# Fitting a helical minibinder to a hydrophobic face of GrpE

This site on GrpE from Candidatus Woykebacteria poses a problem of shape. Its helices present mostly leucine, valine and alanine, with polar and charged groups scattered among them. Hydrocarbon side chains offer no directional bonds, so a binder has to cover them closely while leaving nearby charges either paired or exposed to water.

Target sequence: MTKVKSEQKVKDLEAKVEELSAKWKRALADYDNLEKRVSGERELASYNVLAHLLLKLLPAVDNLAKANESLKDAGLEMVLKQFQEALRSLGVEEFGKDGDQFDPALHEAIITDETAPKDQIAQVLDSGYKIGNRVIRPAKVSVGSQK

The starting design was an 88-residue minibinder that met the target through two helices and the loop between them.

Starting sequence: GRRIRRRVVRILQRIADEIVEVLATHPNMSEIAIEVLLALLEAILEVLEEFEDDDDGEEGREERRRLRRFIRRQRRRLRAFRRAARRR

A model of the two together, with the target as the first chain:
């Protein structure tokens, strides 16, 4: 092999190494992008599962909470707290508090209360539930209409 | 997905276990309190019946089956407890 042919082969190999390196870096970037997309799809699927299950449980939980307000039963309180802790561990946030500013994105006004300050929540009737900024169920509330 | 469903099943198990503990430690619960706990157990059972058999593999299926049997057993006990409370 002449000196000229050997030098050309080295340049050809160097170009190939550079080409393969660029392809490898592209493949890594494509993999990273795919992982981000898959992660986002998993989050949405998890939200849909949680929302569906919570909506099926909520009527019973609402009745339990209302019964506990009347009875003040230590056993019901224990079960309600366990439910709230379990939801928190899944990323579910309970919301709706007397005195909060009414927000139609979070609250559903069922009744007006002429004795409470205008546009403030007078009483929470059913708690709202959300995951991050996605509302699963709005809080059902009475809203002040004081003039 | 499969991971969130397994987490949900374990949480439902913990809630069911708490109901059992409450019944054991609070024998004088009112009929209304018993009725709302029974309704919660029935709601949990309905949720569990919606899971597809092949979503979690065999271990997950067995876990759900055990929990369903456990809940059905506690539902029977609660109904008996309610009948006893009504006779007083």
């Amino acid at each position: 092999m002449t000196k000229v042919k050997s030098e050309q082969k080295v340049k050809d190999l160097e170009a190939k190494v550079e080409e393969l390196s660029a392809k490898w870096k592209r493949a890594l970037a494509d993999y990273d992008n795919l992982e981000k997309r898959v992660s986002g799809e998993r989050e949405l699927a998890s939200y849909n599962v949680l929302a569906h299950l919570l909506l099926k449980l909520l009527p019973a939980v609402d009745n339990l909470a209302k019964a506990n307000e009347s009875l003040k039963d230590a056993g019901l309180e224990m079960v309600l707290k366990q439910f709230q802790e379990a939801l928190r561990s899944l990323g579910v946030e309970e919301f709706g508090k007397d005195g909060d500013q009414f927000d139609p994105a979070l609250h559903e006004a069922i009744i007006t209360d002429e004795t409470a300050p205008k546009d403030q929540i007078a009483q929470v009737l059913d708690s709202g539930y959300k995951i991050g900024n996605r509302v699963i169920r709005p809080a059902k509330v009475s809203v002040g209409s004081q003039k | 997905g499969r991971r969130i469903r397994r987490r949900v099943v374990r949480i439902l198990q913990r809630i069911a276990d708490e109901i059992v503990e409450v019944l054991a430690t609070h024998p004088n619960m009112s009929e209304i309190a018993i009725e709302v706990l029974l309704a919660l157990l029935e709601a949990i059972l309905e949720v569990l019946e919606e899971f597809e058999d092949d979503d979690d593999g065999e271990e997950g299926r067995e876990e759900r089956r055990r929990l369903r049997r456990f809940i059905r057993r506690q539902r029977r006990r609660l109904r008996a407890f309610r009948r006893a409370a009504r006779r007083r």

Nothing here was measured in an assay: all structures and effects on binding were a model's predictions. In each round, a script made substitutions in the current lead, and the variant was compared with that lead. Substituted positions always belong to the binder.

## The facing surfaces of the two helices

Round 1 changed valine 22 to isoleucine in helix 1 and valine 36 to isoleucine in helix 2, and predicted affinity fell sharply. Val22 had rested against the target's Gly75, Met78 and Val79, and Val36 against its Asn63, Leu64, Ala67 and Leu76. An extra carbon may have crowded one of these sites, but the variant could not be placed reliably enough to tell.

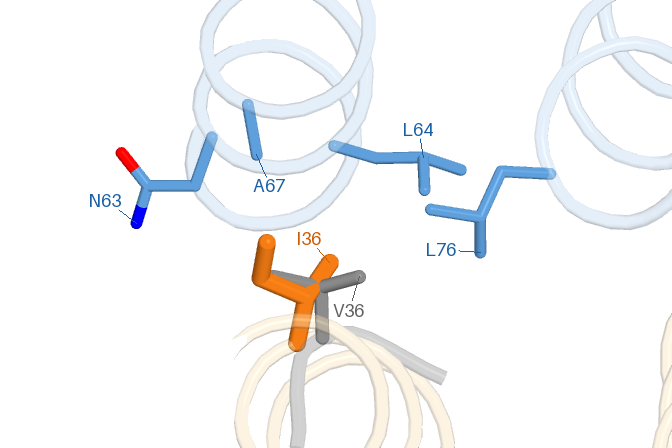
Valine 36 to isoleucine, with the old side chain gray, the new one orange, and target Asn63, Leu64, Ala67 and Leu76 blue. Each close-up shows one of several predicted models, with close polar atoms joined by dashes; a bond that most other predictions lack is treated as absent in the text.

Round 2, arginine 5 to isoleucine with arginine 7 to phenylalanine, ranked lower. On helix 1, Arg5 had only grazed target Val49, whereas Arg7 had hydrogen-bonded to the backbone of target Ser89 and leaned on Leu90. Phenylalanine cannot donate that bond, although the modelled complex was too uncertain to establish a cause.

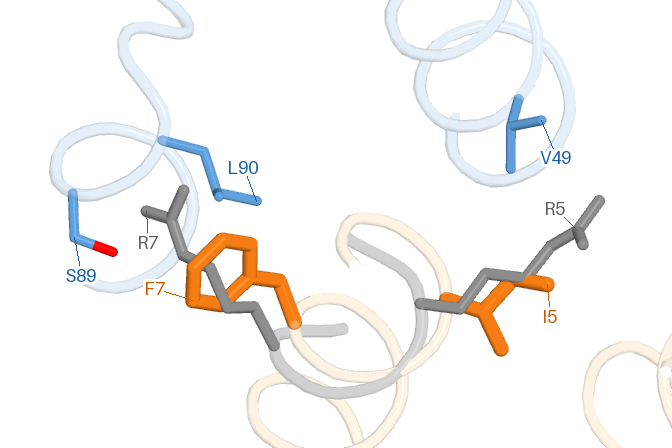
Arginine 7 to phenylalanine and arginine 5 to isoleucine, with target Val49, Ser89 and Leu90.

In round 3, alanine 43 to valine was predicted to diminish binding. The alanine's methyl group on helix 2 had touched target Leu57. No dependable arrangement emerged for the variant, so valine's added bulk and weaker preference for helices remained only possible explanations.

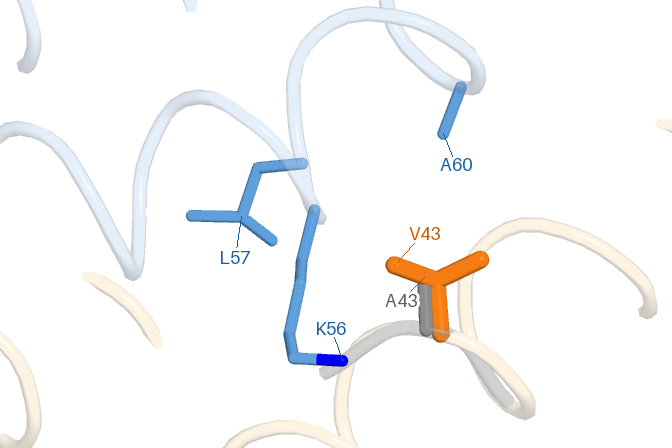
Alanine 43 to valine beside target Lys56, Leu57 and Ala60.

Round 4 combined valine 8 to isoleucine, isoleucine 19 to asparagine and leucine 40 to glutamine, and ranked far lower. The original residues had met the target's Leu53, Val79 and Ala60, respectively. The new interface was unresolved, but burying amides against hydrocarbon usually costs hydrogen bonds to water without replacing them. The starting design remained the current lead.

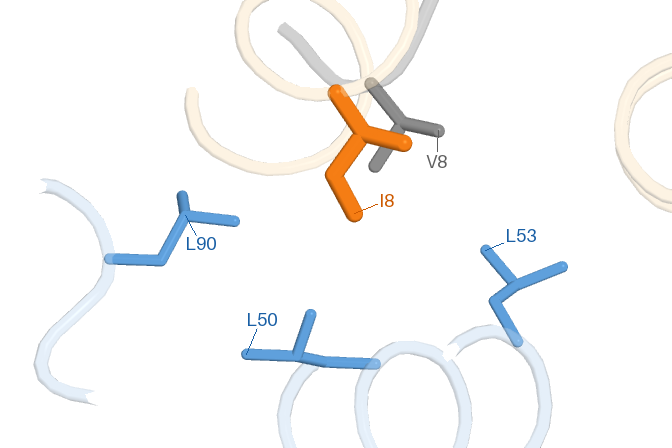
Valine 8 to isoleucine near target Leu50, Leu53 and Leu90.

## The outer ends of the helices

Round 5 paired arginine 5 to tyrosine with valine 8 to isoleucine, and predicted affinity rose substantially. Tyr5 settled against target Val49, which arginine had hardly reached, while Ile8 kept target Leu53 and added Leu50. Fuller coverage of this nonpolar patch was the likely reason, though the two contributions could not be separated. The result also cast suspicion on the amides in round 4. Both substitutions entered the current lead.

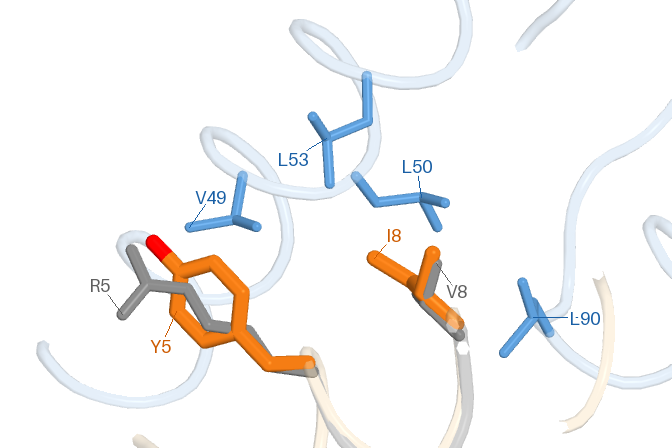
Valine 8 to isoleucine and arginine 5 to tyrosine, with target Val49, Leu50, Leu53 and Leu90.

Round 6 brought arginine 14 to lysine, valine 47 to isoleucine and glutamate 50 to alanine, a set strongly disfavored by the calculation. Position 14 stayed at the fringe, and Ile47 retained target Leu53 and Leu57 while adding Lys56. Ala50, however, gave up a hydrogen bond to target His52 and a salt bridge with Lys56. Losing those polar partners was a plausible cost, although binder Met29 and Val36 also lost touch with target Leu76 and Ala67, respectively.

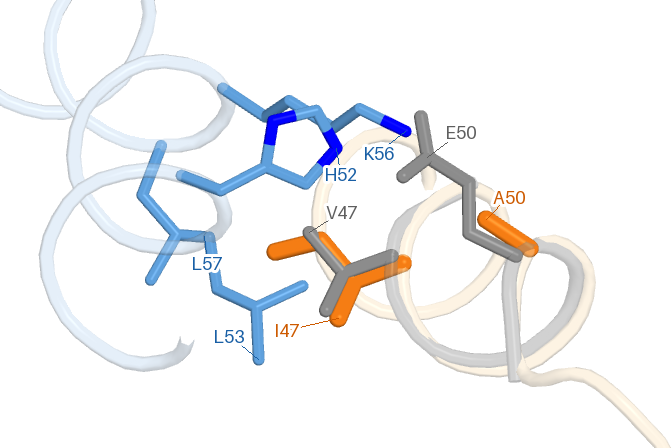
Valine 47 to isoleucine and glutamate 50 to alanine, with target His52, Leu53, Lys56 and Leu57.

Arginine 7 to lysine, in round 7, left predicted affinity about level and was not kept. Lysine still lay against target Leu90 but made no hydrogen bond to Ser89. That bond therefore seemed dispensable, and its loss alone was unlikely to explain round 2.

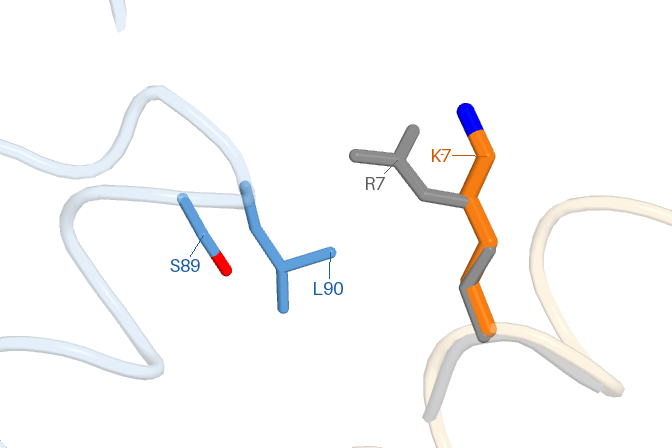
Arginine 7 to lysine beside target Ser89 and Leu90.

## The connecting loop and the helical core

Round 8 changed histidine 26 to arginine, and predicted affinity increased. This loop residue kept its contacts with target Ala74 and Gly75 and gained a salt bridge with Asp73. Arginine is longer than histidine and more reliably positive, which probably suited the approach to this acidic residue. Arg26 joined the current lead.

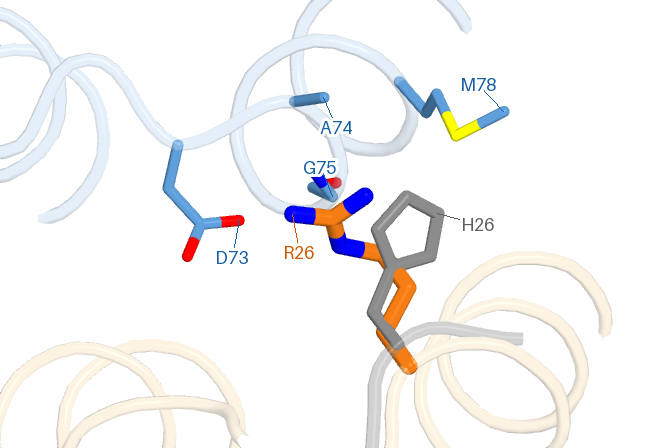
Histidine 26 to arginine with target Asp73, Ala74, Gly75 and Met78.

Round 9 tried isoleucine 8 to valine, leucine 37 to methionine and alanine 43 to methionine, and predicted affinity fell steeply. Val8 no longer reached target Leu50, Met37 kept target Leu76 but lost Val79, and Met43 met target Lys56 and Ala60 in place of Leu57. Contacts with the target's Ala67, Gly75 and Ala86 also dropped away elsewhere, suggesting that the helices sat differently.

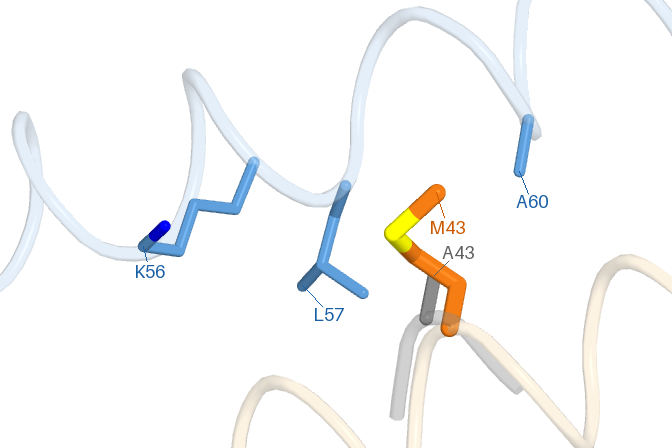
Alanine 43 to methionine among target Lys56, Leu57 and Ala60.

In round 10, valine 47 to lysine alone was predicted to diminish binding greatly. Lysine hydrogen-bonded to target His52 and still touched Leu53, but left Leu57. On the other helix, binder Leu12 gained target Leu53, while Ile11 and Ile15 lost target Ala86 and Glu18 lost target Val79. The new bond apparently could not pay for putting a positive charge beside leucines and the target's own Lys56.

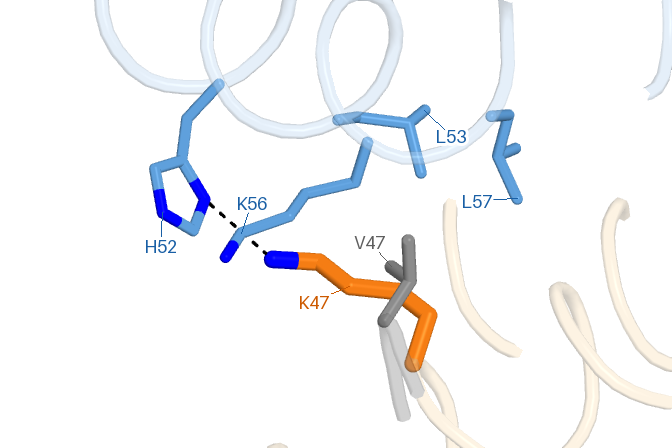
Valine 47 to lysine with target His52, Leu53, Lys56 and Leu57.

Round 11 combined isoleucine 4 to valine, isoleucine 19 to alanine and alanine 33 to valine, and ranked much lower. Val4 touched target Ser46 as well as Val49, and Val33 stayed on target Leu76, but Ala19 scarcely reached target Val79. A gap there was a reasonable suspect, alongside contacts lost elsewhere with the target's Ala74, Met78 and Ala86.

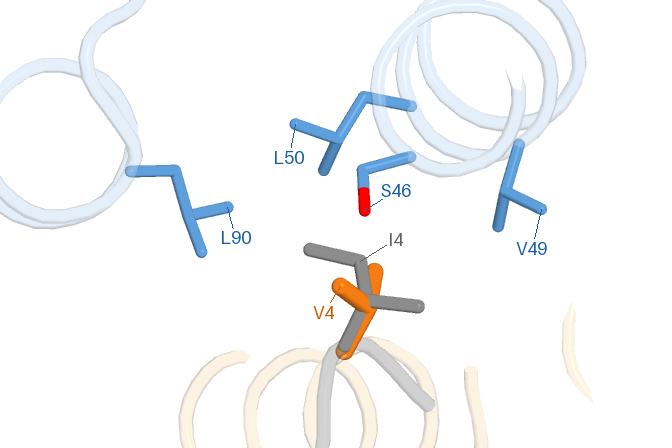
Isoleucine 4 to valine near target Ser46, Val49, Leu50 and Leu90.

## The flank of helix 1

Round 12 made the substitutions glutamate 18 to methionine and valine 36 to isoleucine, with essentially no change in predicted affinity. Met18 kept target Met78 and Gln82 but lost Val79, and Ile36 kept target Leu64 and Ala67 but lost Leu76. Neither was retained. Tolerance of Ile36 here pointed toward Ile22 as the trouble in round 1, though opposing effects could have cancelled.

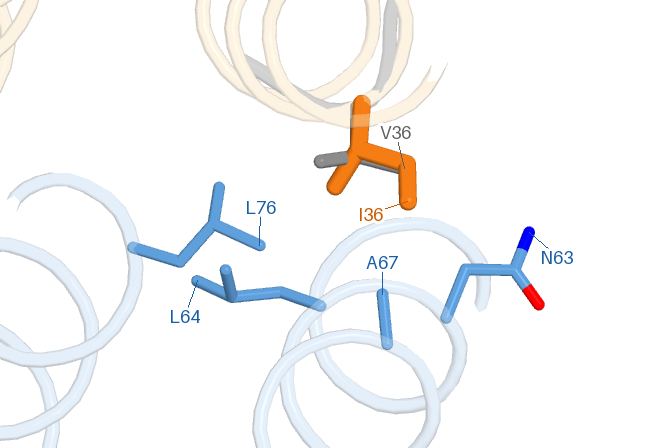
Valine 36 to isoleucine with target Asn63, Leu64, Ala67 and Leu76.

Round 13 introduced isoleucine 4 to leucine, glutamate 18 to leucine and phenylalanine 51 to isoleucine, which together were predicted to boost binding. Position 4 moved from target Val49 to Ser46, and Leu18 lay against target Val79 and Gln82 without reaching Met78. Ile51 met target Leu53, whereas phenylalanine had made no consistent contact in the current lead. Removing a charge beside Val79 and covering Leu53 may have outweighed packing lost elsewhere at the target's Leu57, Met78 and Ala86. All three were carried forward.

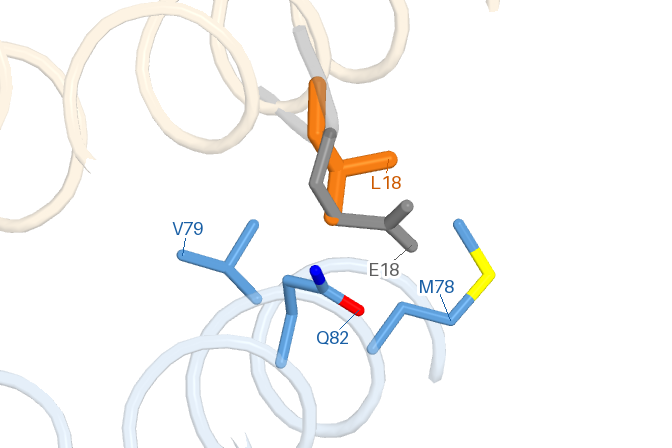
Glutamate 18 to leucine beside target Met78, Val79 and Gln82.

Round 14 reversed a charge with arginine 14 to glutamate; the variant ranked about the same and was set aside. Either side chain only brushed target Gln82, consistent with a peripheral position. The salt bridge between binder Arg26 and target Asp73 disappeared without an evident penalty, a reason not to attribute round 8 entirely to that bridge.

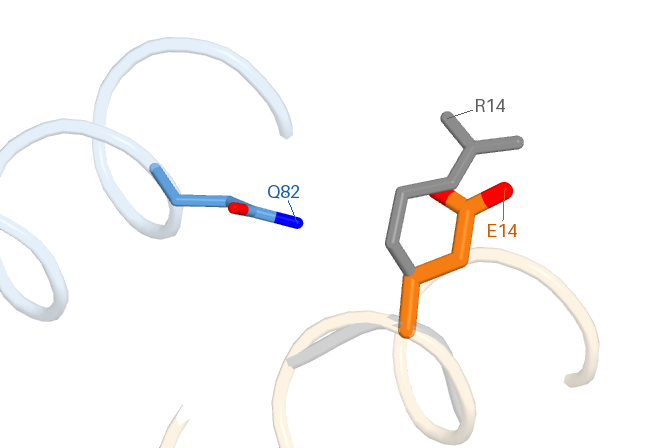
Arginine 14 to glutamate near target Gln82.

## Helix 2 and its approach from the loop

With leucine 37 to asparagine and leucine 40 to proline in round 15, predicted affinity decreased sharply. Asn37 hardly reached target Leu76 and Val79, both of which leucine had covered. Pro40 kept target Ala60 and added Phe83, but proline lacks the backbone hydrogen that a regular helix needs. Distortion was plausible, since binder Ile32 and Ala33 came away from target Leu71 and Leu76 while Ile44 gained target Phe83.

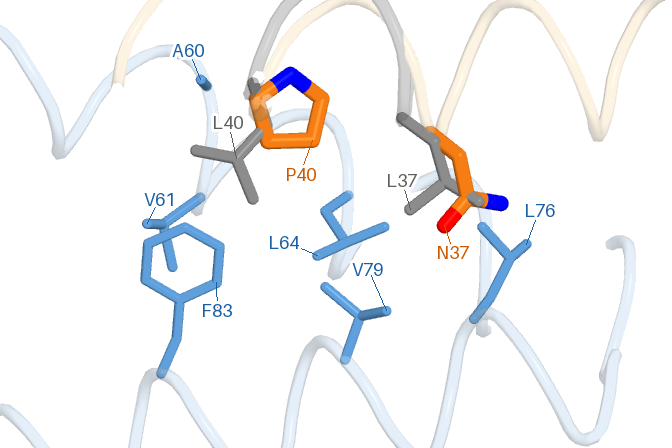
Leucine 40 to proline and leucine 37 to asparagine, with target Ala60, Val61, Leu64, Leu76, Val79 and Phe83.

Round 16 changed leucine 18 to isoleucine, alanine 33 to arginine and leucine 37 to methionine, and was heavily disfavored by the calculation. Ile18 added target Met78, while Met37 kept target Val79 but lost Leu76. Arg33 stayed on Leu76 and formed a salt bridge with target Asp73, as binder Arg26 lost both that bridge and its contact with target Gly75. The ion pair had merely changed hands, perhaps at the price of crowding a site that suited alanine.

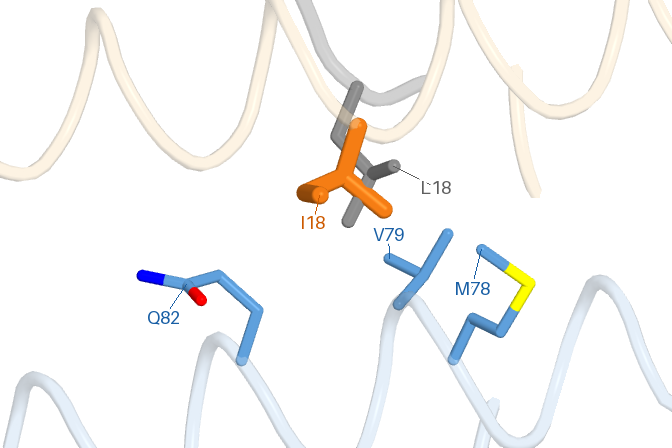
Leucine 18 to isoleucine with target Met78, Val79 and Gln82.

Serine 30 to proline, in round 17, made no appreciable difference to predicted affinity and was not adopted. Proline rested on target Leu71, which serine had only skimmed. The loop presumably accommodated the ring more easily than the middle of a helix would, but the closer contact brought no clear benefit.

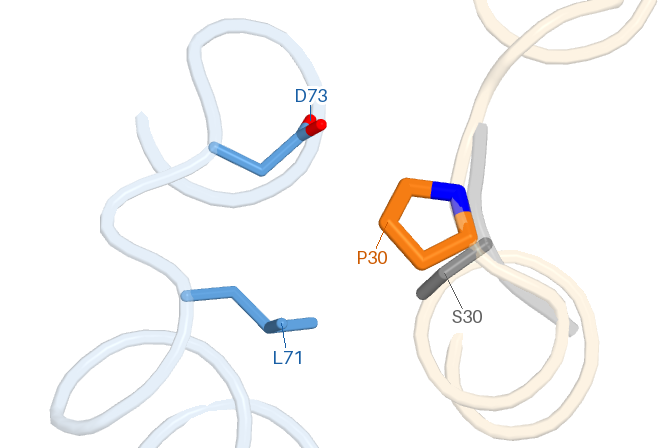
Serine 30 to proline near target Leu71 and Asp73.

## Along the length of each helix

Round 18 combined arginine 7 to tryptophan, isoleucine 8 to valine and isoleucine 19 to methionine, and predicted affinity fell markedly. Trp7 abandoned target Ser89 and Leu90 without finding a stable partner, Val8 again lost target Leu50, and Met19 remained on target Val79. Poorer coverage near the start of helix 1 was a likely contributor.

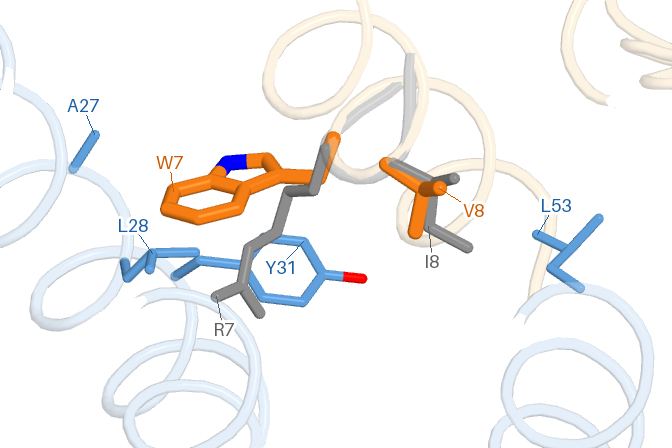
Arginine 7 to tryptophan and isoleucine 8 to valine, with the old binder overlaid on the new pose and target Ala27, Leu28, Tyr31 and Leu53 drawn.

Round 19 tested isoleucine 32 to glutamate, alanine 33 to valine and valine 47 to isoleucine, and ranked far lower. All three positions kept their partners, Val33 added target Asp73, and binder Val36 lost target Asn63. These small shifts did not explain so large a drop. Placing glutamate against target Leu71, near the acidic Asp73, may have been costly, but Val33 and Ile47 had each appeared in another disfavored combination.

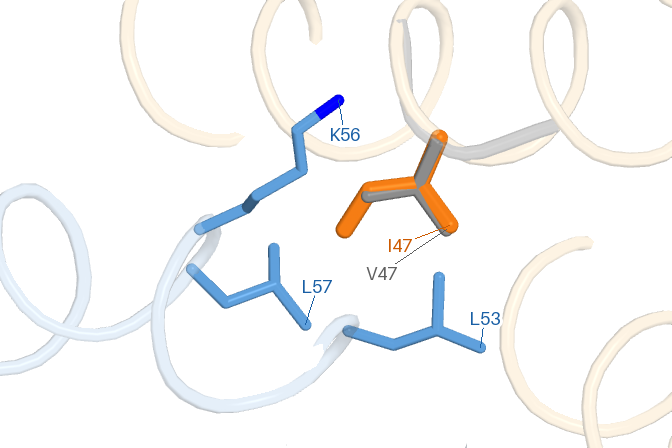
Valine 47 to isoleucine beside target Leu53, Lys56 and Leu57.

## What this face of GrpE wants

The best design overall was the lead from round 13, which also carried the substitutions from rounds 5 and 8. It ranked far higher than the start, and its interface was predicted with confidence.

Final sequence: GRRLYRRIVRILQRIADLIVEVLATRPNMSEIAIEVLLALLEAILEVLEEIEDDDDGEEGREERRRLRRFIRRQRRRLRAFRRAARRR

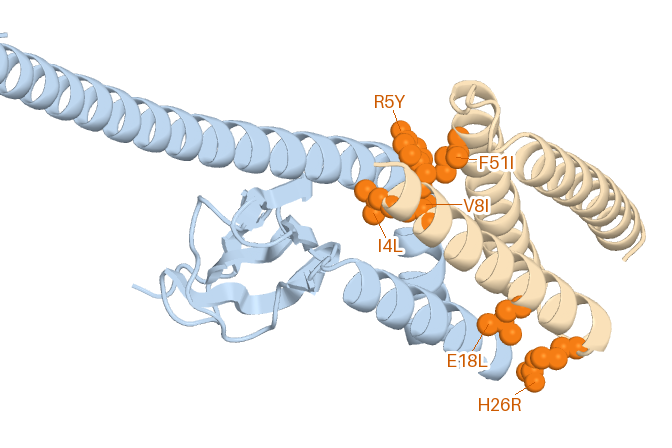
The whole final complex, with the target pale blue, the binder pale orange and side chains that differ from the start as orange spheres.

The predictions favored a continuous nonpolar face on both binder helices. On helix 1, Tyr5 and Ile8 were favored as a pair over the target's Val49, Leu50 and Leu53. Binder Ile11, Ile15, Ile19 and Val22 continued that face from target Leu90 to Gly75. On helix 2, Ile32, Val36, Leu37, Leu40 and Val47 supplied aliphatic packing, with small alanines at 33 and 43. Leu4, Leu18 and Ile51 were favored as a group, so their individual worth remained unknown.

At the edges, the predictions favored arginine at binder position 26 near target Asp73 and, less directly, keeping Glu50 beside target His52 and Lys56. Binder position 7 accepted arginine or lysine, position 14 tolerated a charge reversal, and loop position 30 tolerated proline.

The clearest things to avoid, each isolated by a single substitution, were lysine at 47 and valine at 43. Combinations also argued against polar residues at 19, 32, 37 and 40, shrinking 8 or 19, enlarging 22 or 33, and proline within helix 2. Across the site, the calculation favored close hydrophobic fit, with polar pairings added where they left that fit intact.